Designing a minibinder against a DUF7344 domain-containing protein

The target is a DUF7344 domain-containing protein from Haladaptatus pallidirubidus.

Target sequence: MFDVLSSDYRRRILFELKAERLRVSEASHRWEAEYGDDRDRIELLLCTIHLSKLADFEFVEWHRESDEIRQESRFEEVRPVLDGLY

Starting binder: PISLLELASLLSDEDKRELKRVNEVVYYYLVNGDPSPAVGGYGGRISDEEFEDAVDDFLDVLREIKRKLQ

The two are predicted to dock like this:
């Protein structure tokens, strides 16, 4: 089992990147109500552990200056798994 | 509402020392925009649960600081 896919937040990042780029500020705002966490907590968790774990696998890259999360070189390896999870 | 970046610019030296003591990784993200004390990615093995607890401890301190500023 991929540990990287065990987190709801990490799966959500990957799902949204299938269709569009994602910004940390927009994600933290939108996800506050959905996950029951506050915006600051979501931002801190994304920026300190979740994006780091995803970047370690080369699935995503976080462009800090534009605050954009983008697909990285190995993203296509996880796409079939995401398609199976909905 | 104050952003985390705005908050970082308002921290006293005392607040910085306390936040760094509580969680050095999150502290470096807050002040430098980089969560790692070393340049580069997150390198240590840590469970999501362990790190979430450490973030929650950090947030408790941070919320008190934000309350004082409002």
């Amino acid at each position: 089992m991929f540990d990287v896919l065990s987190s709801d937040y990490r799966r959500r990042i990957l799902f949204e990147l299938k269709a569009e780029r994602l910004r940390v500020s927009e994600a933290s705002h939108r996800w506050e109500a959905e996950y029951g966490d506050d915006r600051d907590r979501i931002e801190l968790l994304l920026c300190t552990i979740h994006l780091s774990k995803l970047a370690d696998f080369e699935f995503v890259e976080w462009h800090r200056e534009s605050d954009e999360i983008r697909q990285e070189s190995r993203f296509e390896e996880v796409r079939p798994v995401l398609d199976g999870l909905y | 509402p104050i952003s985390l970046l705005e908050l970082a610019s308002l921290l006293s030296d005392e607040d910085k020392r306390e936040l760094k003591r509580v969680n050095e990784v999150v502290y470096y993200y807050l002040v430098n925009g980089d969560p790692s004390p070393a340049v580069g990615g997150y390198g240590g093995r840590i469970s999501d649960e362990e790190f979430e607890d450490a973030v929650d401890d950090f947030l408790d301190v941070l919320r008190e600081i934000k309350r004082k500023l409002q």

Every structure and outcome here is a computed prediction, with no laboratory measurement behind it.

Mutant 1. With D34N, L59E and R63M, the binder underperforms the starting design in silico. In helix 5, L59 lies against target D40, R41 and L44. Glutamate there pairs with target R41 but comes near the like-charged D38, while M63 gives up arginine's salt bridge to that same D38. Poorer charge matching is a plausible cause, though the pose also shifts. Loop residue 34 only grazes the target in either form.

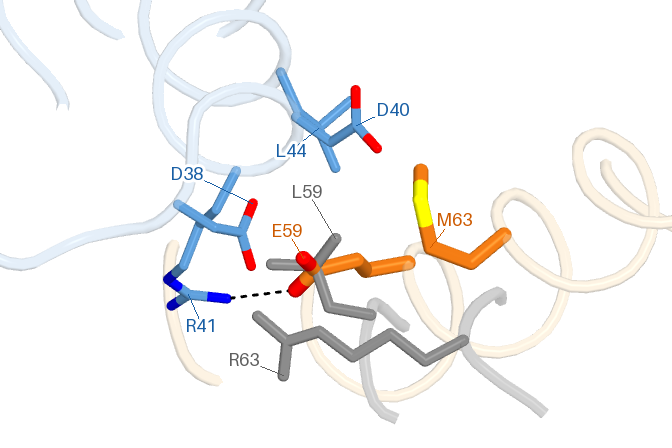
L59E and R63M beside target D38, D40, R41 and L44, with old side chains gray, new ones orange and target residues blue. Here and below, any dashes link polar atoms that lie close in one sampled model; some don't hold up in repeat predictions, and the text doesn't count them.

Mutant 2. V25G, G33Y, S47L and D48Q together underperform by a wide margin in silico. No reliable pose emerges, so only the old contacts offer clues. Binder D48 forms salt bridges with target R10 and K53, which neutral glutamine cannot do. Glycine at 25 removes a side chain resting on target T48 and may loosen helix 3. Either loss could matter.

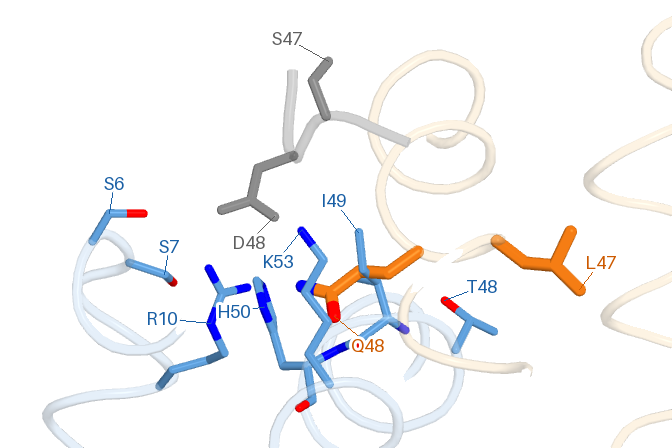
D48Q and S47L laid onto the earlier pose, near target R10, I49 and K53.

Mutant 3. G33A, P35L and F51M leave the binder about level with the starting design in silico. The pose shifts, and loop residue 35 moves from target T48 to C47, L51 and W62, adding a backbone hydrogen bond with W62. Binder Y29 meanwhile loses several contacts, perhaps offsetting the gain. M51 covers target T48 and I49 just as phenylalanine does.

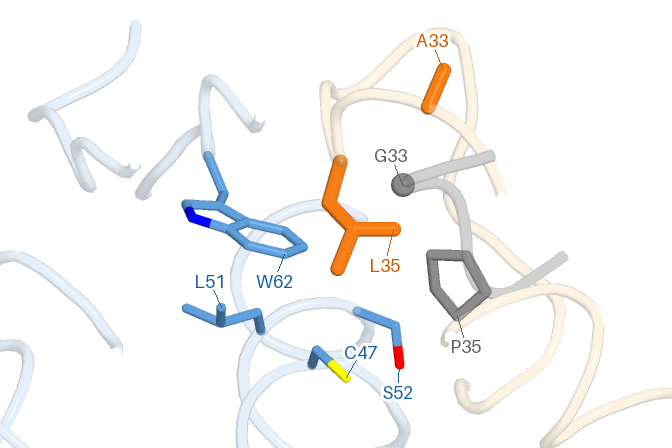
P35L and G33A near target C47, L51 and W62, with the old binder laid onto the new pose.

Mutant 4. The combination L4N, Y42N and L59Y underperforms in silico. In helix 1, polar N4 only brushes target D40, E43 and L44, where leucine sits snugly. Y59 hydrogen-bonds to target D38 but leaves L44, and the salt bridges from binder E52 and R63 disappear. Thinner nonpolar cover over target L44 may be part of the cost.

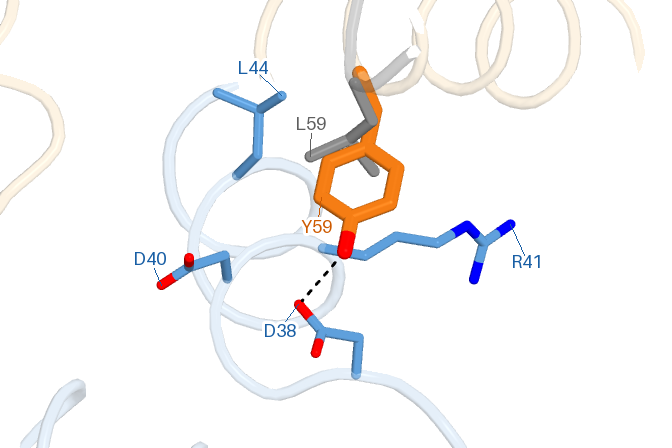
L59Y among target D38, D40, R41 and L44.

Mutant 5. L7F, Y29L and G43A perform much like the starting design in silico. In helix 3, Y29 hydrogen-bonds to target E43 and spreads across L44, C47, T48 and W62, whereas leucine keeps only T48. Binder L5 picks up target C47 and W62, which may compensate. F7 stays off the interface and A43 is marginal. A residue with many contacts can thus be replaceable.

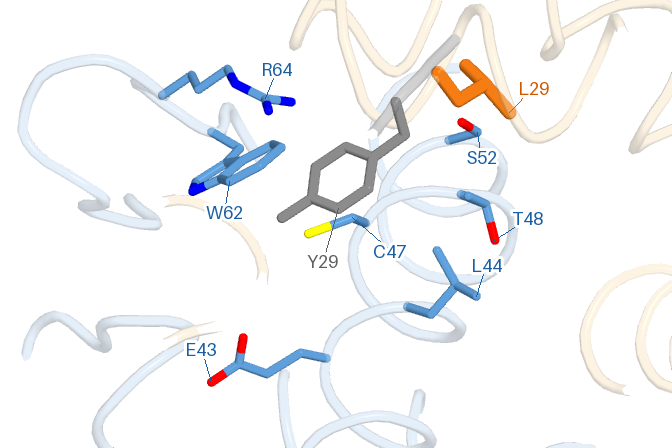
Y29L near target E43, L44, C47, T48 and W62.

Mutant 6. L4V, G41R and F51M outperform the starting design in silico, and this mutant becomes the running best. In helix 4, binder R41 forms a salt bridge with target D56, where glycine has no stable contact. The smaller V4 still meets target D40 and L44 and hydrogen-bonds through its backbone to E43, while binder L5 settles onto V24 and W62. M51 preserves the old packing. The new charge pair is an appealing explanation, but it is not tested alone.

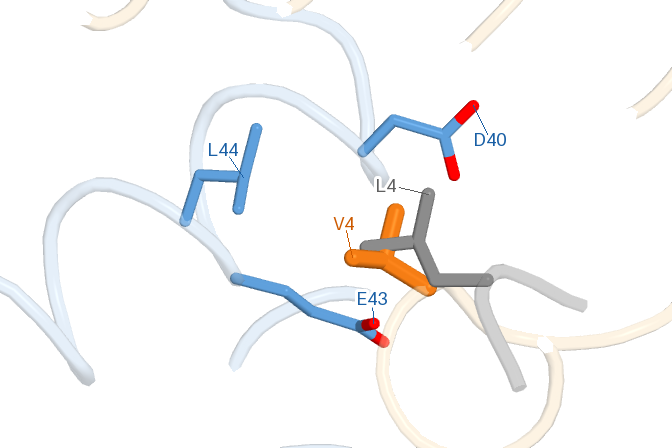
L4V beside target D40, E43 and L44.

Mutant 7. Adding V31I, G33D and S47I makes little difference in silico, and mutant 6 remains the running best. The old residues only skim target R64 or I49, and their replacements make no lasting contact. Target L44 loses binder V4 but gains V26 and L30. These edge positions seem to tolerate some change.

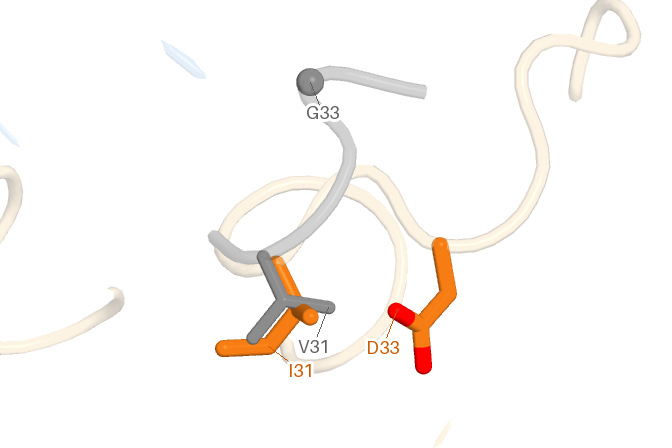
G33D and V31I, with the old binder laid onto the new pose and no target residue near enough to draw.

Mutant 8. The binder carrying Y42F, S47T and V55P underperforms heavily in silico. It adopts a different pose, in which none of the edited residues holds onto the target. In the running best, Y42 rests on target I49, and V55 on L44 and L45. Proline lacks the backbone NH that a helix needs, so distortion of helix 5 is a likelier cause than the two milder edits.

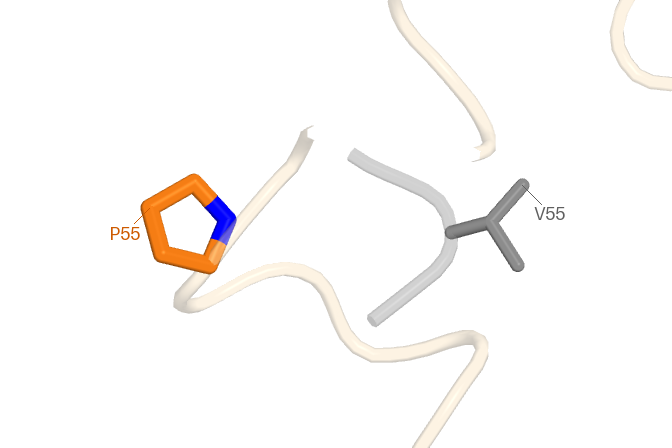
V55P, with the old binder laid onto the new pose and no target residue within drawing range.

Mutant 9. V4Y, G43D and D56M also underperform by a large margin in silico. Y4 still lies on target D40, E43 and L44, but the backbone hydrogen bond to E43 goes, as does binder L5's contact with V24. M56 cannot keep the salt bridge to target R41. Binder position 43, previously close to target D56, now carries a like charge and makes no stable contact. The damage may be cumulative.

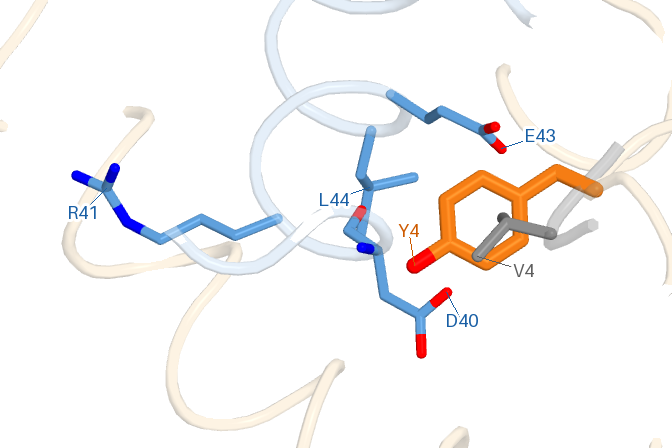
V4Y against target D40, R41, E43 and L44.

Mutant 10. With S3N, D48L, E52K and V55M, the design severely underperforms in silico. The prediction settles on no dependable pose. Leucine at 48 cannot pair with target R10 or K53, and K52 puts a positive charge where the starting design's glutamate pairs with target R41. Methionine may also be too long for valine's place against target L44 and L45. These possibilities cannot be separated.

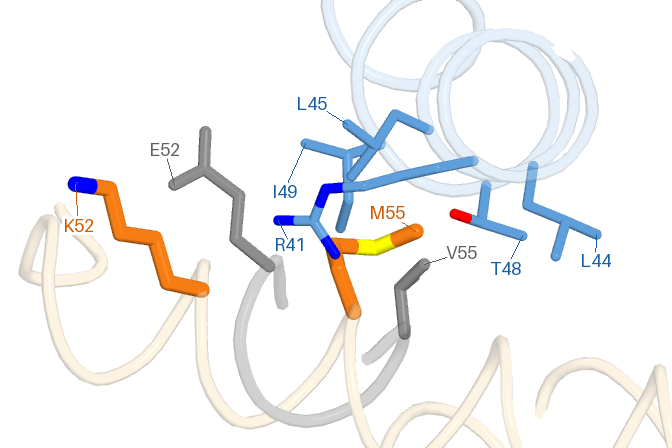
V55M and E52K near target R41, L44 and L45.

Mutant 11. L5D, I46E and D48Y greatly underperform the running best in silico. Again the binder cannot be placed with confidence. Aspartate at 5 replaces a leucine nestled against target V24 and W62, and burying a charge on such a surface is usually costly. Tyrosine at 48 removes the acid facing target R10 and K53. Loop residue I46 has only glancing contacts to lose.

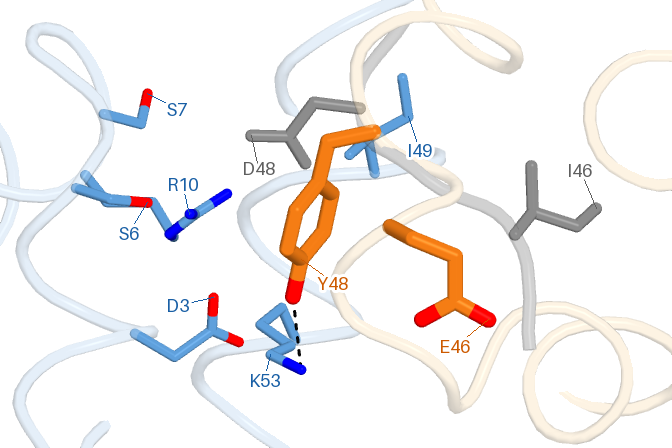
D48Y and I46E near target R10, I49 and K53.

Mutant 12. Y29L, D34T and G44A outperform mutant 6 in silico and are carried forward as the running best. Loop residue T34 makes a backbone-to-backbone hydrogen bond with the target strand at W62, which D34 lacks. L29 keeps target T48 while giving up tyrosine's hydrogen bonds, and A44 lightly meets S52, K53 and D56. Binder L30, F58 and L62 close around target L44. Since Y29L also appears in the unchanged result of mutant 5, its partners may contribute more.

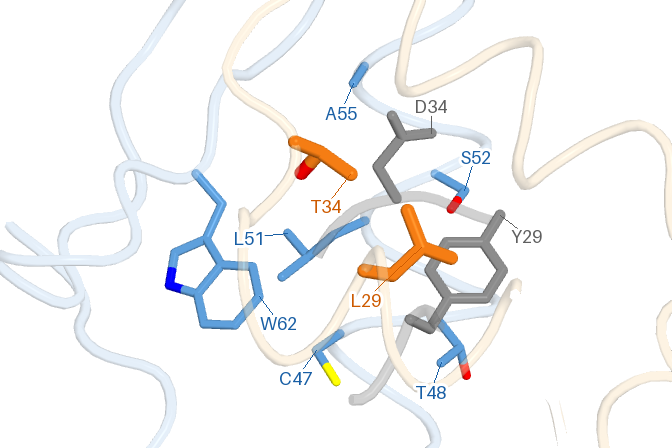
Y29L and D34T beside target T48, L51, S52 and W62.

Mutant 13. The set L5M, V22A and G40V underperforms in silico. M5 keeps target V24 and W62 and reaches C47, but loses leucine's packing and backbone hydrogen bond at R64. Binder V40 presses on target D56 while binder R41 stops packing there, suggesting that the neighbors compete for room. Position 22 stays away from the target.

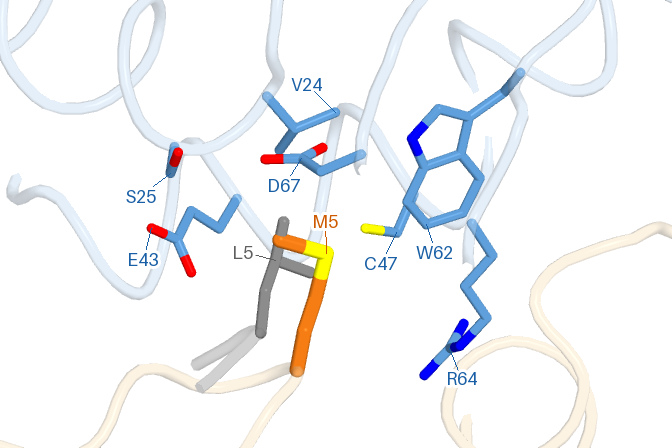
L5M among target V24, C47, W62 and R64.

Mutant 14. A8S, L30Q, P35S and A44Y markedly underperform in silico. The pose shifts, all the edited residues end up without stable contacts, and binder V4 and L5 lose part of their hold. Polar glutamine is probably a poor substitute for L30 on target L44 and C47, and tyrosine may not fit alanine's space near S52, K53 and D56. New hydrogen bonds from binder Y28 to target T48 and S52 do not rescue the design.

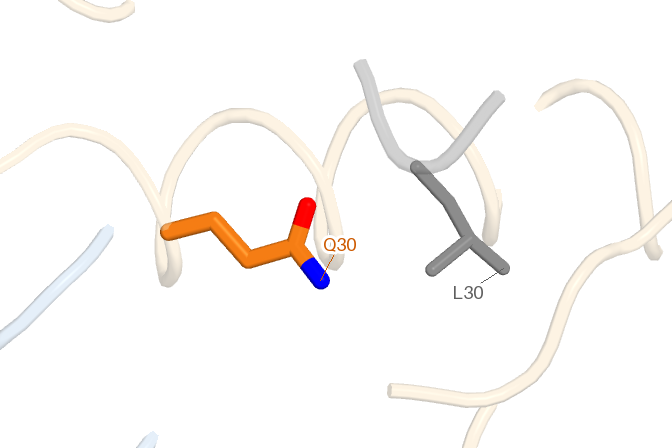
L30Q, with the old binder laid onto the new pose and no target residue close enough to show.

Mutant 15. The edits L5Y, L30P and M51S underperform by a long way in silico. There is no trustworthy pose to inspect, but each edit replaces a nonpolar interface residue. Tyrosine may crowd target V24 and W62, proline probably disturbs helix 3 beside target L44, and serine is too short and polar to mimic methionine over T48 and I49.

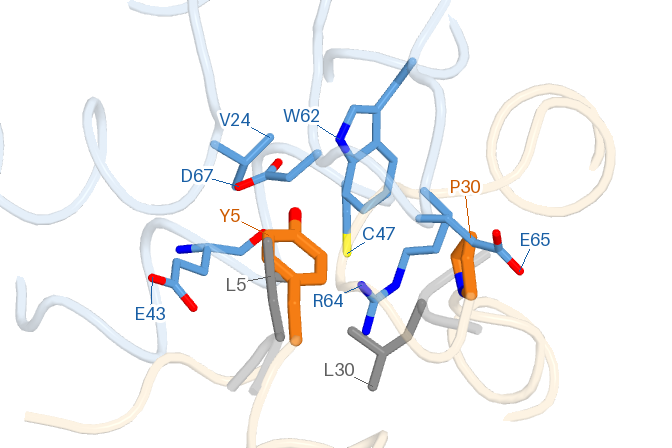
L5Y and L30P laid onto the earlier pose, near target V24, C47, W62 and R64.

Mutant 16. With I2E, S9D and V31M, the binder outperforms mutant 12 in silico and takes over as the running best. In helix 1, D9 forms a salt bridge with target R64, where serine has no regular partner. E2 only brushes target R39 and D40, and M31, like valine, just grazes R64. The added charge pair is the likeliest contributor.

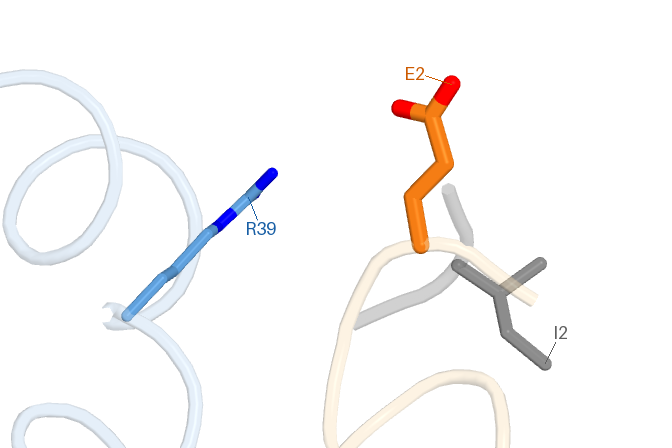
I2E near target R39.

Mutant 17. P1S, T34I, S36D and D48E outperform mutant 16 in silico, so they too are carried forward. I34 retains the backbone hydrogen bond with target W62 and adds packing against L51, S52 and W62, plausibly because isoleucine offers more nonpolar surface than threonine. S1 hydrogen-bonds through its backbone to target R39. E48 gives up target R10, but keeps K53 and lays its longer side chain on I49. D36 remains peripheral.

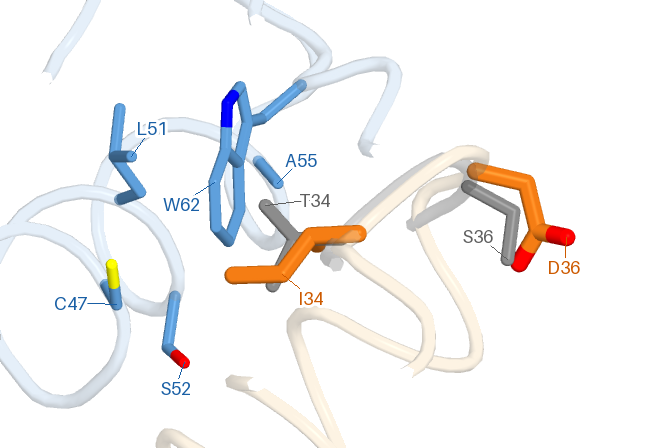
T34I and S36D near target L51, S52, A55 and W62.

Mutant 18. E2D, L5I, P37E and E48P underperform the running best in silico. P48 loses the salt bridge to target K53, and E37 loses proline's contact with E58, possibly through charge repulsion. Binder I34 lets go of target W62, and D36 comes near the like-charged E61. I5 keeps most of leucine's contacts, while D2 stays marginal. The pose survives without an acid at 48, so losing that charge probably does not by itself explain mutants 2, 10 and 11.

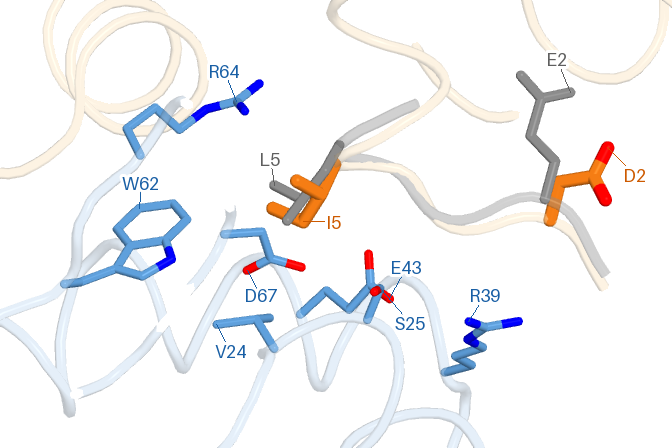
L5I and E2D near target V24, R39, E43, W62 and R64.

Mutant 17 is the best design overall. It far outperforms the starting design in silico, and its interface is predicted with confidence. It combines P1S, I2E, L4V, S9D, Y29L, V31M, D34I, S36D, G41R, G44A, D48E and F51M.

Final binder: SESVLELADLLSDEDKRELKRVNEVVYYLLMNGIPDPAVGRYGARISEEEMEDAVDDFLDVLREIKRKLQ

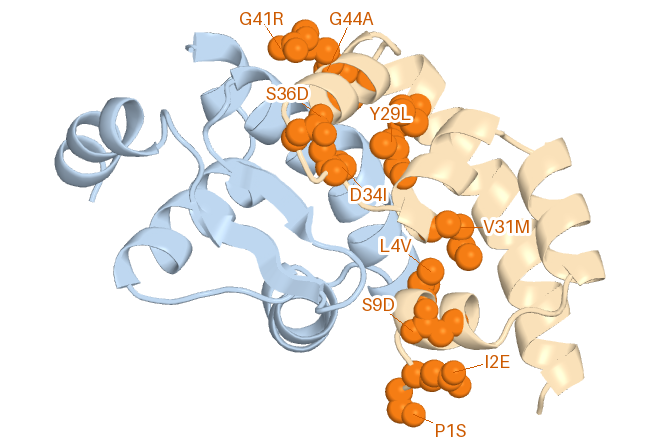
The final complex, with the target pale blue, the binder pale orange and side chains that differ from the start as orange spheres.

The predictions favor a binder that covers the target's L44, L45, T48 and I49 with nonpolar side chains, supplied here by V26, L29, L30, M51, V55, F58, L59 and L62. Position 51 accepts phenylalanine or methionine. Around target W62, they favor leucine at binder position 5 and isoleucine at 34, whose backbone pairs with the target strand. Compact residues suit positions 4 and 44.

Around this core, the favored designs match charges. Binder D9 meets target R64 and binder E48 meets target K53. Binder R41 pairs with target D56, and binder D56 with target R41. Binder R63 and K66 face target D38 and D40.

The predictions disfavor proline at binder positions 30 and 55, tyrosine at 4, 5 or 44, polar replacements for the nonpolar core, removal of the acid at 48, and new acids beside the target's acidic residues. Because every mutant combines several edits, these preferences are inferences from patterns, and no single edit's effect is established.